The target is an ImmA/IrrE family metallo-endopeptidase from Phycisphaerae: MLTLWDLIEPVRRAWSAGRRPPAKPAPRVARAPKAGAARRSPTMQERYDAMVAEMLSAYGVKVRKWRKGSSGVARETRYSDGTVRRTLESPRPTGPMSAAIFLHEIGHHAIGFGVHSPRCLEEYHAWAFAVREMEARGLNVTEAVRRRVRRSLEYAVRKAVRRGLKHIPPELTPYV

The starting design is a 74-residue minibinder: QFSYDLESKKALFLALFSEFLDEFLSSFFFLIESGALGEDGEGDELTEDNLEEMAYFDRKFDIFEEIYQELFNQ

In silico complex, binder last:
Amino acid sequence: MLTLWDLIEPVRRAWSAGRRPPAKPAPRVARAPKAGAARRSPTMQERYDAMVAEMLSAYGVKVRKWRKGSSGVARETRYSDGTVRRTLESPRPTGPMSAAIFLHEIGHHAIGFGVHSPRCLEEYHAWAFAVREMEARGLNVTEAVRRRVRRSLEYAVRKAVRRGLKHIPPELTPYV
Amino acid sequence: QFSYDLESKKALFLALFSEFLDEFLSSFFFLIESGALGEDGEGDELTEDNLEEMAYFDRKFDIFEEIYQELFNQ
Repeated sequence: MLTLWDLIEPVRRAWSAGRRPPAKPAPRVARAPKAGAARRSPTMQERYDAMVAEMLSAYGVKVRKWRKGSSGVARETRYSDGTVRRTLESPRPTGPMSAAIFLHEIGHHAIGFGVHSPRCLEEYHAWAFAVREMEARGLNVTEAVRRRVRRSLEYAVRKAVRRGLKHIPPELTPYV
Repeated sequence: QFSYDLESKKALFLALFSEFLDEFLSSFFFLIESGALGEDGEGDELTEDNLEEMAYFDRKFDIFEEIYQELFNQ
């Protein structure tokens, strides 16, 4: 029997496989680099590691997992006793793209969850935080990073509209 | 005129499915680009929001499939 899925078989295969658990969870937590007494100019990786340490400390965030791919998640859990746990998962910053994705997840903690509504507006401000932080640190906001920001915001807008958003925030007009 | 109504329904279906397919493929390719999906389960761990998105598209595909079979295979 010919089905609509048959028209896009390779896409269907990838779409269905994404539901399977990862073949091997490999939780690794990056250790903080040791400080030296005398130092020449830091390597780029040392700059990224210093940024990570600073951001995690500034916002009280713990890394749950360094991801292999290019996606991330930020989570805030408020317990009944009033304590708050802030976590993220992202690729470990080793270049402009992974740094941008990490800072995007930090951005959610920095701007505050639900402070900007609807969700696509929160995404806009979280990406704006990431770009501003990279620029302030002299990190290269490459064309690939800017393209990822644009596509992420376009996706967020499409999702919001699909879920019934009537009025698109003005900041997101370029991403409709 | 039943035959006129059927051909109009087929044309409307194809237009609506085409719009849906554009939406689906755009979302699929972004999930691939972002690393949330990968071949043979190589993607990142899916979030609840990712799973909700995927369930939405699965439900819509099932609906379109049912209508397609009704209109085109009778």

The target's site combines a largely hydrophobic helix (L4, W5, I8, V11, W15), a basic helical stretch around Y155 (R151, R158, K159, R162, R163) and a polar loop (R64 to G72). The binder meets it with two helices and their connecting loop. All structures and binding outcomes here are predicted, not measured. Each mutant is made from, and compared with, the working design, the best binder so far.

## Mutant 1

Binder G38, in the loop, grazes target A14, while M54, in helix 2, rests on target W15 and R19. Would G38E with M54E likely compromise the binder's hold?

Unlikely; the predicted hold stays about the same, and neither mutation is kept. E54 retains target W15 but loses R19, and E38 only skims the target. Contacts gained elsewhere may offset the losses.

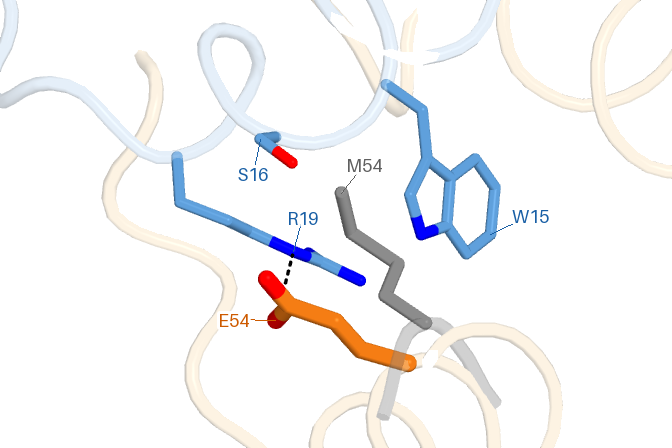
M54E beside target W15, S16 and R19, with the old side chain gray, the new one orange and target residues blue. Only one of the repeated predictions is pictured each time, with dashes for its possible hydrogen bonds; the text goes by what most predictions agree on, which may be fewer bonds.

## Mutant 2

Binder S34, in helix 1, shares a backbone hydrogen bond with target S71. Is binding preserved, improved or reduced following S34L?

Reduced, by prediction. The mutant has no reliable pose, so contacts cannot explain the loss.

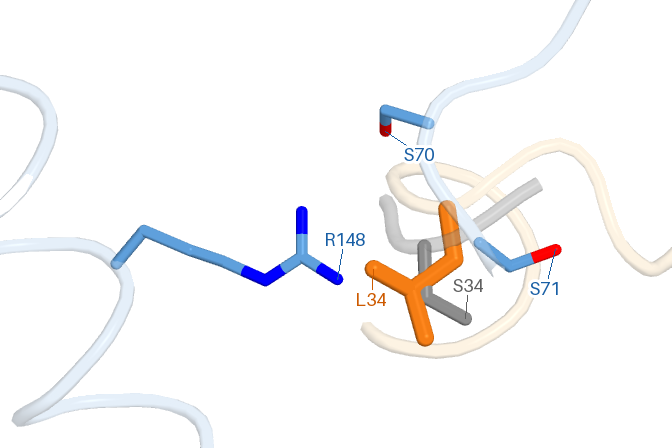
S34L near target S70, S71 and R148.

## Mutant 3

Binder F30, in helix 1, lies against target R151, S152 and Y155. Does binding survive F30D intact?

No, computed binding weakens greatly, and the binder's placement becomes uncertain. Despite the basic surroundings, a small carboxylate probably cannot replace the ring's broad packing surface.

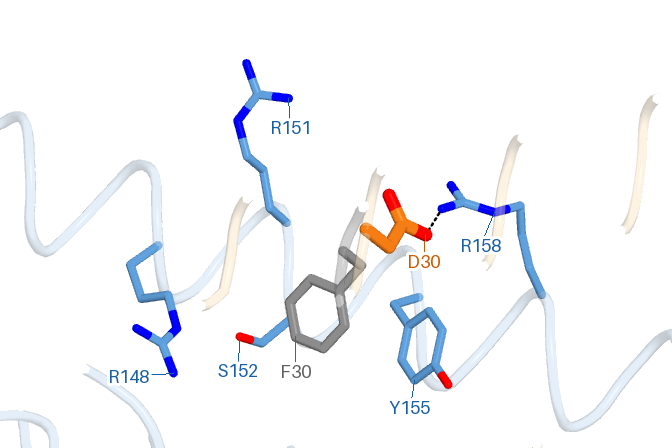
F30D among target R148, R151, S152, Y155 and R158.

## Mutant 4

Binder E65, in helix 2, touches target T3 and hydrogen-bonds to the backbone of target L4. Would E65K likely loosen the hold?

Unlikely; the hold is predicted to tighten, and E65K enters the working design. K65 only brushes target M1 and L2, but the pose shifts, bringing binder F20 and F24 onto target L4, and binder F28 onto target W5. The gain may come from this reseating more than from lysine's own contacts.

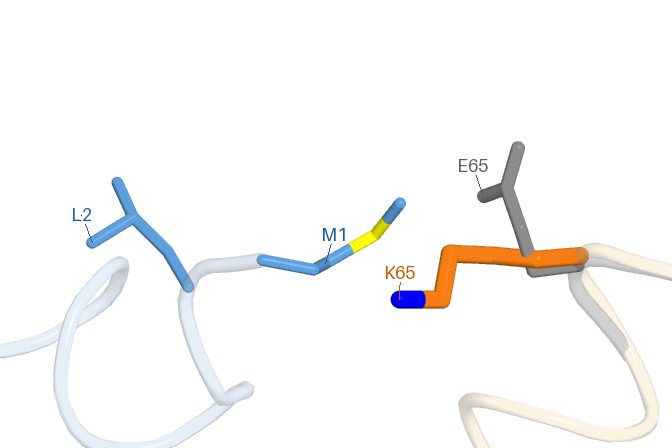
E65K near target M1 and L2, with the old binder laid onto the new pose.

## Mutant 5

Binder L31, in helix 1, now leans on target Y155. Is binding preserved, improved or reduced after L31K?

Sharply reduced in the prediction, with no dependable pose. A likely cause is the cost of burying a positive charge near the target's basic helix.

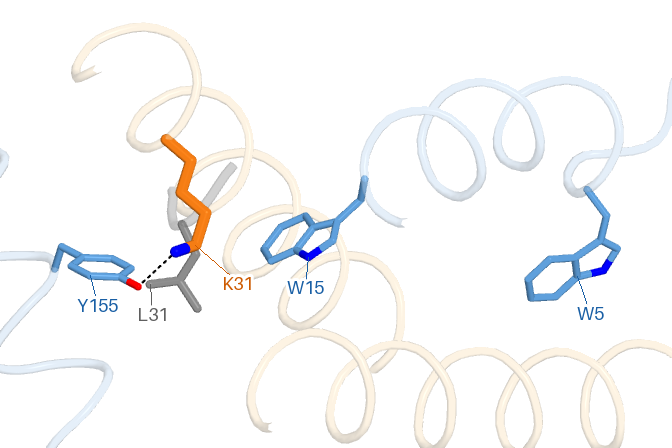
L31K with target W5, W15 and Y155.

## Mutant 6

Binder E53, in helix 2, hydrogen-bonds to target Y155, touches K159 and forms salt bridges with R162 and R163. Does binding come through E53K intact?

No, it is predicted to weaken severely. No trustworthy pose emerges, but reversing the charge presumably turns attraction to the arginines into repulsion.

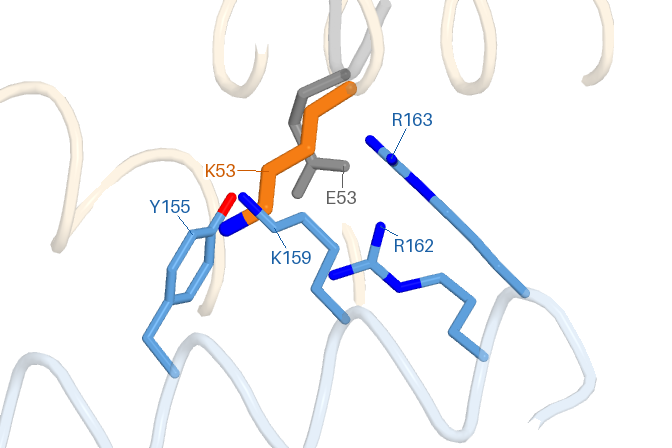
E53K laid onto the earlier design's pose, beside target Y155, K159, R162 and R163.

## Mutant 7

Binder F24, in helix 1, nestles against target L4, W5 and I8. Would F24D likely compromise the hold?

Yes, the modelled hold loosens. D24 merely grazes target R162, and binder F20 and E23 lose their contacts with target L4 and R162, respectively. The hydrophobic patch probably offers a carboxylate nothing to replace the water it would shed.

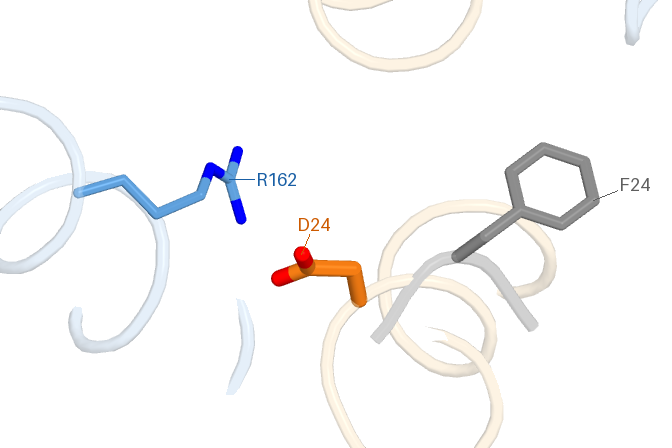
F24D near target R162, with the old binder laid onto the new pose.

## Mutant 8

In helix 2, binder M54 meets target W5 through packing and a backbone hydrogen bond, while K65 skims target M1 and L2. Is binding preserved, improved or reduced following M54L with K65Y?

Reduced, as computed. L54 still touches target W5 and Y65 settles on target L2, but binder F28 and S34 lose contacts with target V11 and S70, respectively. Those losses may matter, though neither mutation can be blamed alone.

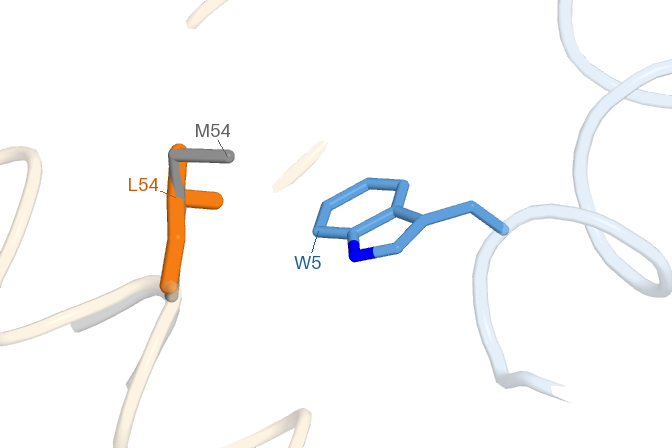
M54L beside target W5.

## Mutant 9

Binder L37 reaches from the loop to target W5. Does binding survive L37A intact?

No, predicted binding weakens. A37 makes no lasting contact, and the pose shifts, taking binder F24 off target L4 and W5. Leucine's nonpolar bulk may help seat the binder on this patch.

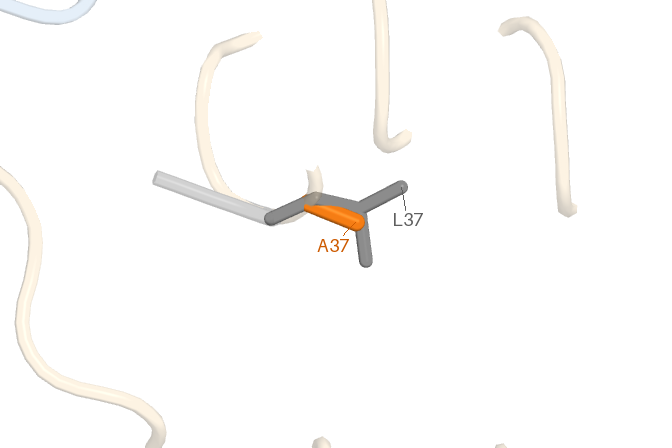
L37A, with the old binder laid onto the new pose and no target residue close enough to draw.

## Mutant 10

Binder E53 still engages target Y155, K159, R162 and R163. Would E53Y likely weaken the binder's grip?

Yes, the expected grip is far weaker, and the binder cannot be placed with confidence. Tyrosine is neutral, which suggests that avoiding repulsion is not enough and the negative charge matters, though the ring's bulk may also hurt.

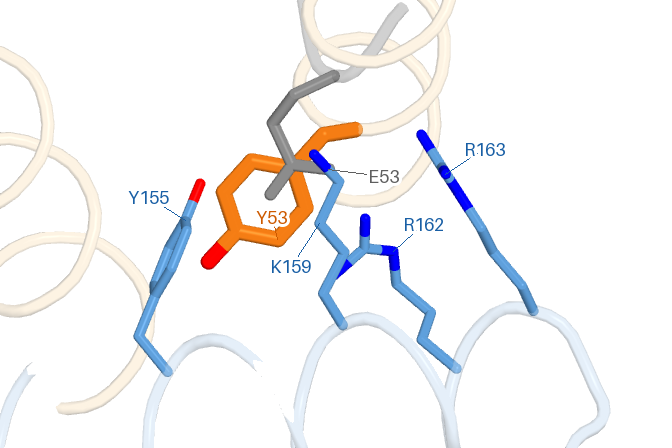
E53Y among target Y155, K159, R162 and R163.

## Mutant 11

Binder E33, in helix 1, forms salt bridges with target R19 and R151. Is binding preserved, improved or reduced following E33V?

Reduced, according to the prediction. V33 finds no steady partner, and the pose shifts, moving binder F20 and F24 off target L4. The salt bridges probably help hold helix 1 in position.

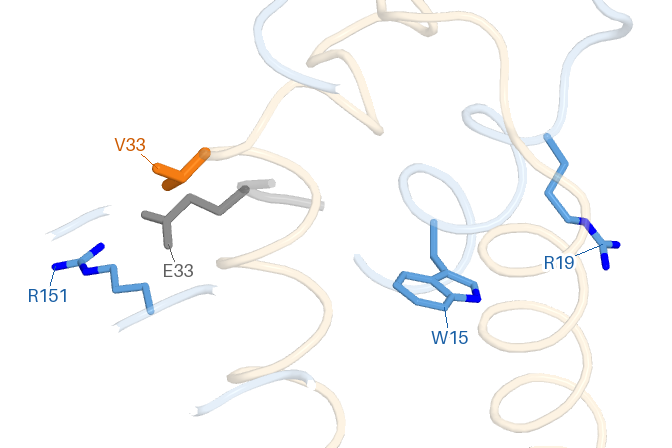
E33V near target W15, R19 and R151.

## Mutant 12

Binder S26, in helix 1, only just reaches target R158. Does binding survive S26D intact?

Yes, and it is predicted to improve greatly, so S26D joins the working design. D26 lies against target R158 and forms a salt bridge with it, while binder S27 gains a hydrogen bond to target Y155. Giving this arginine an acidic partner likely explains the gain.

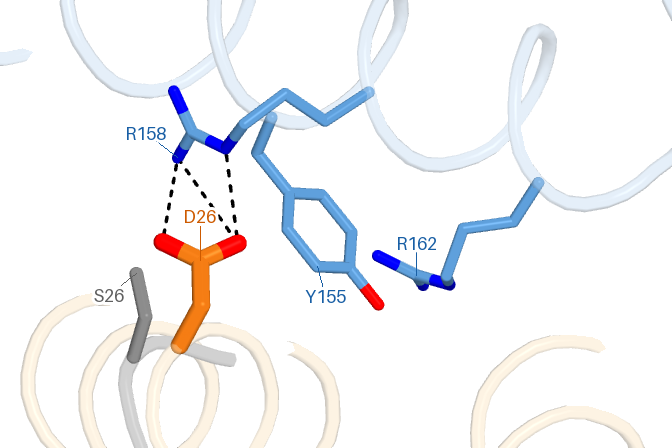
S26D with target Y155, R158 and R162.

## Mutant 13

The backbone of binder S34 now hydrogen-bonds to target S70. Would S34L likely compromise the hold in this setting?

Yes, the computed hold is much weaker. L34 makes backbone hydrogen bonds with target S70 and S71 and touches R148, but binder S27, D49 and Y56 lose links to target Y155, R119 and R163, respectively. These losses may outweigh the local gains.

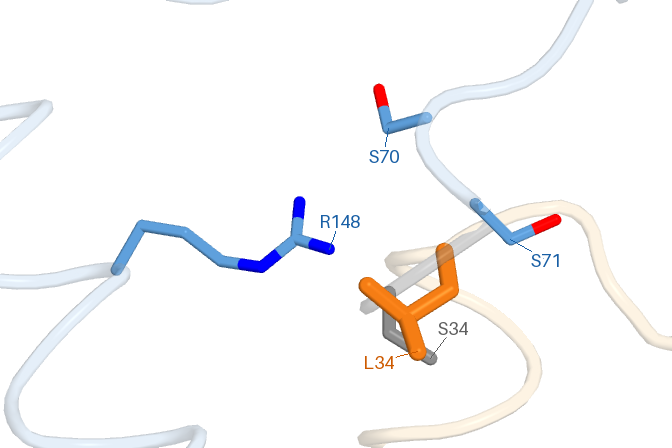
S34L beside target S70, S71 and R148.

## Mutant 14

Binder E53 bridges target R162 and R163 while contacting Y155 and K159. Is binding preserved, improved or reduced after E53D?

Reduced, in the model. The pose shifts, and D53 keeps each partner except target R163. Aspartate retains the charge but is one carbon shorter, probably too short to serve both arginines.

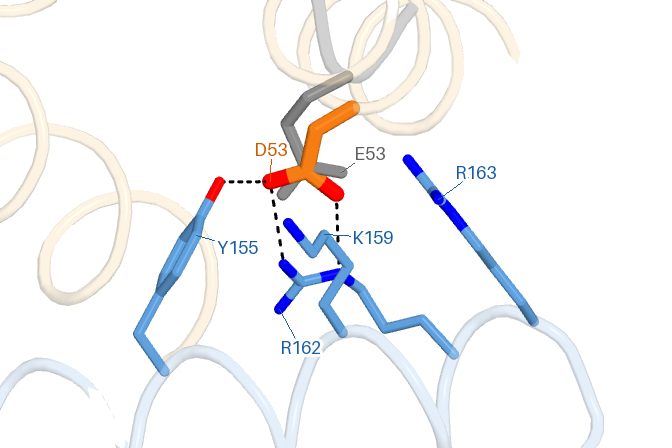
E53D among target Y155, K159, R162 and R163.

## Mutant 15

In helix 1, binder I32 sits against target R12 and W15, and S34 bonds through its backbone to target S70. Does binding survive I32L with S34W intact?

Yes, predicted binding is about the same, and the working design stays unchanged. L32 keeps both partners, while W34 spreads over target S70, M97 and R148. Unless I32L is compensating, bulk alone seems not to explain leucine's poor results at position 34.

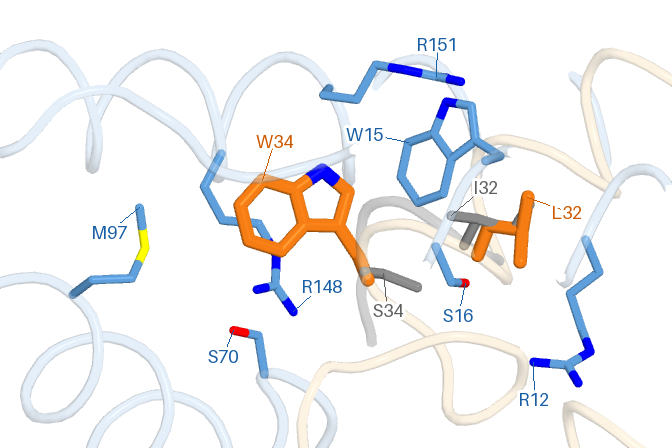
I32L and S34W with target R12, W15, S70, M97 and R148.

## Mutant 16

In helix 1, binder A15 has no stable target contact, while S27 hydrogen-bonds to target Y155. Would A15K with S27A likely compromise the hold?

Unlikely; the modelled hold tightens, and both mutations are kept. K15 also lacks a steady partner, while binder A27 and D26 now rest on target Y155. Alanine may suit both the helix and the tyrosine ring, but neither mutation is tested alone.

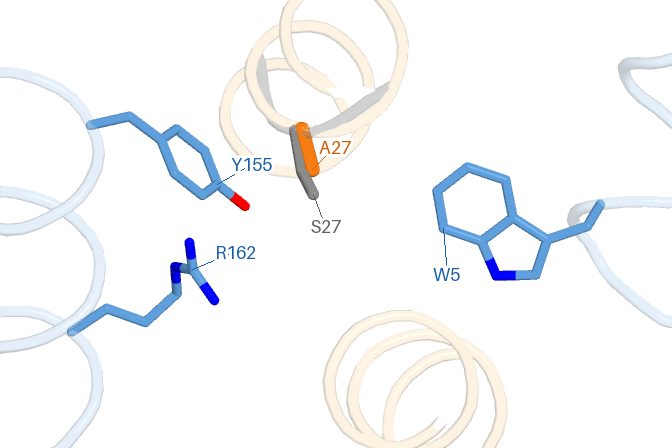
S27A near target W5, Y155 and R162.

## What does this target want from a binder?

The best design carries A15K, S26D, S27A and E65K: QFSYDLESKKALFLKLFSEFLDEFLDAFFFLIESGALGEDGEGDELTEDNLEEMAYFDRKFDIFKEIYQELFNQ

It is predicted to bind far better than the start, with a confidently modelled interface.

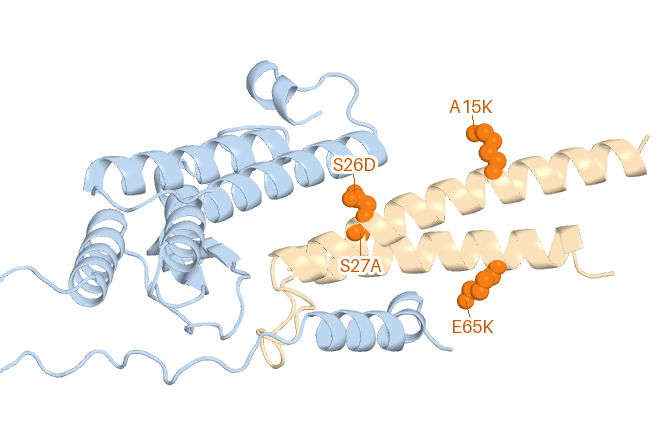
The final complex, with the target pale blue, the binder pale orange and side chains that differ from the start as orange spheres.

The predictions favor acidic side chains facing the target's basic helix: binder D26 for target R158, E33 for target R151, and E53 for target K159, R162 and R163. At binder position 53, both charge and reach appear to count, since aspartate does worse than glutamate, and lysine and tyrosine far worse.

They also favor a nonpolar core, with binder F24 on target L4, W5 and I8, binder L31 and L37 on target W5, and binder F30 on target Y155. Binder F28 and A27 contribute packing too, though their individual worth is untested. Serine suffices at binder position 34.

The predictions argue against aspartate at binder positions 24 and 30, lysine at 31, valine at 33, leucine at 34 and shrinking L37 to alanine. Added charge seems to help where it meets an opposite charge without sacrificing hydrophobic packing.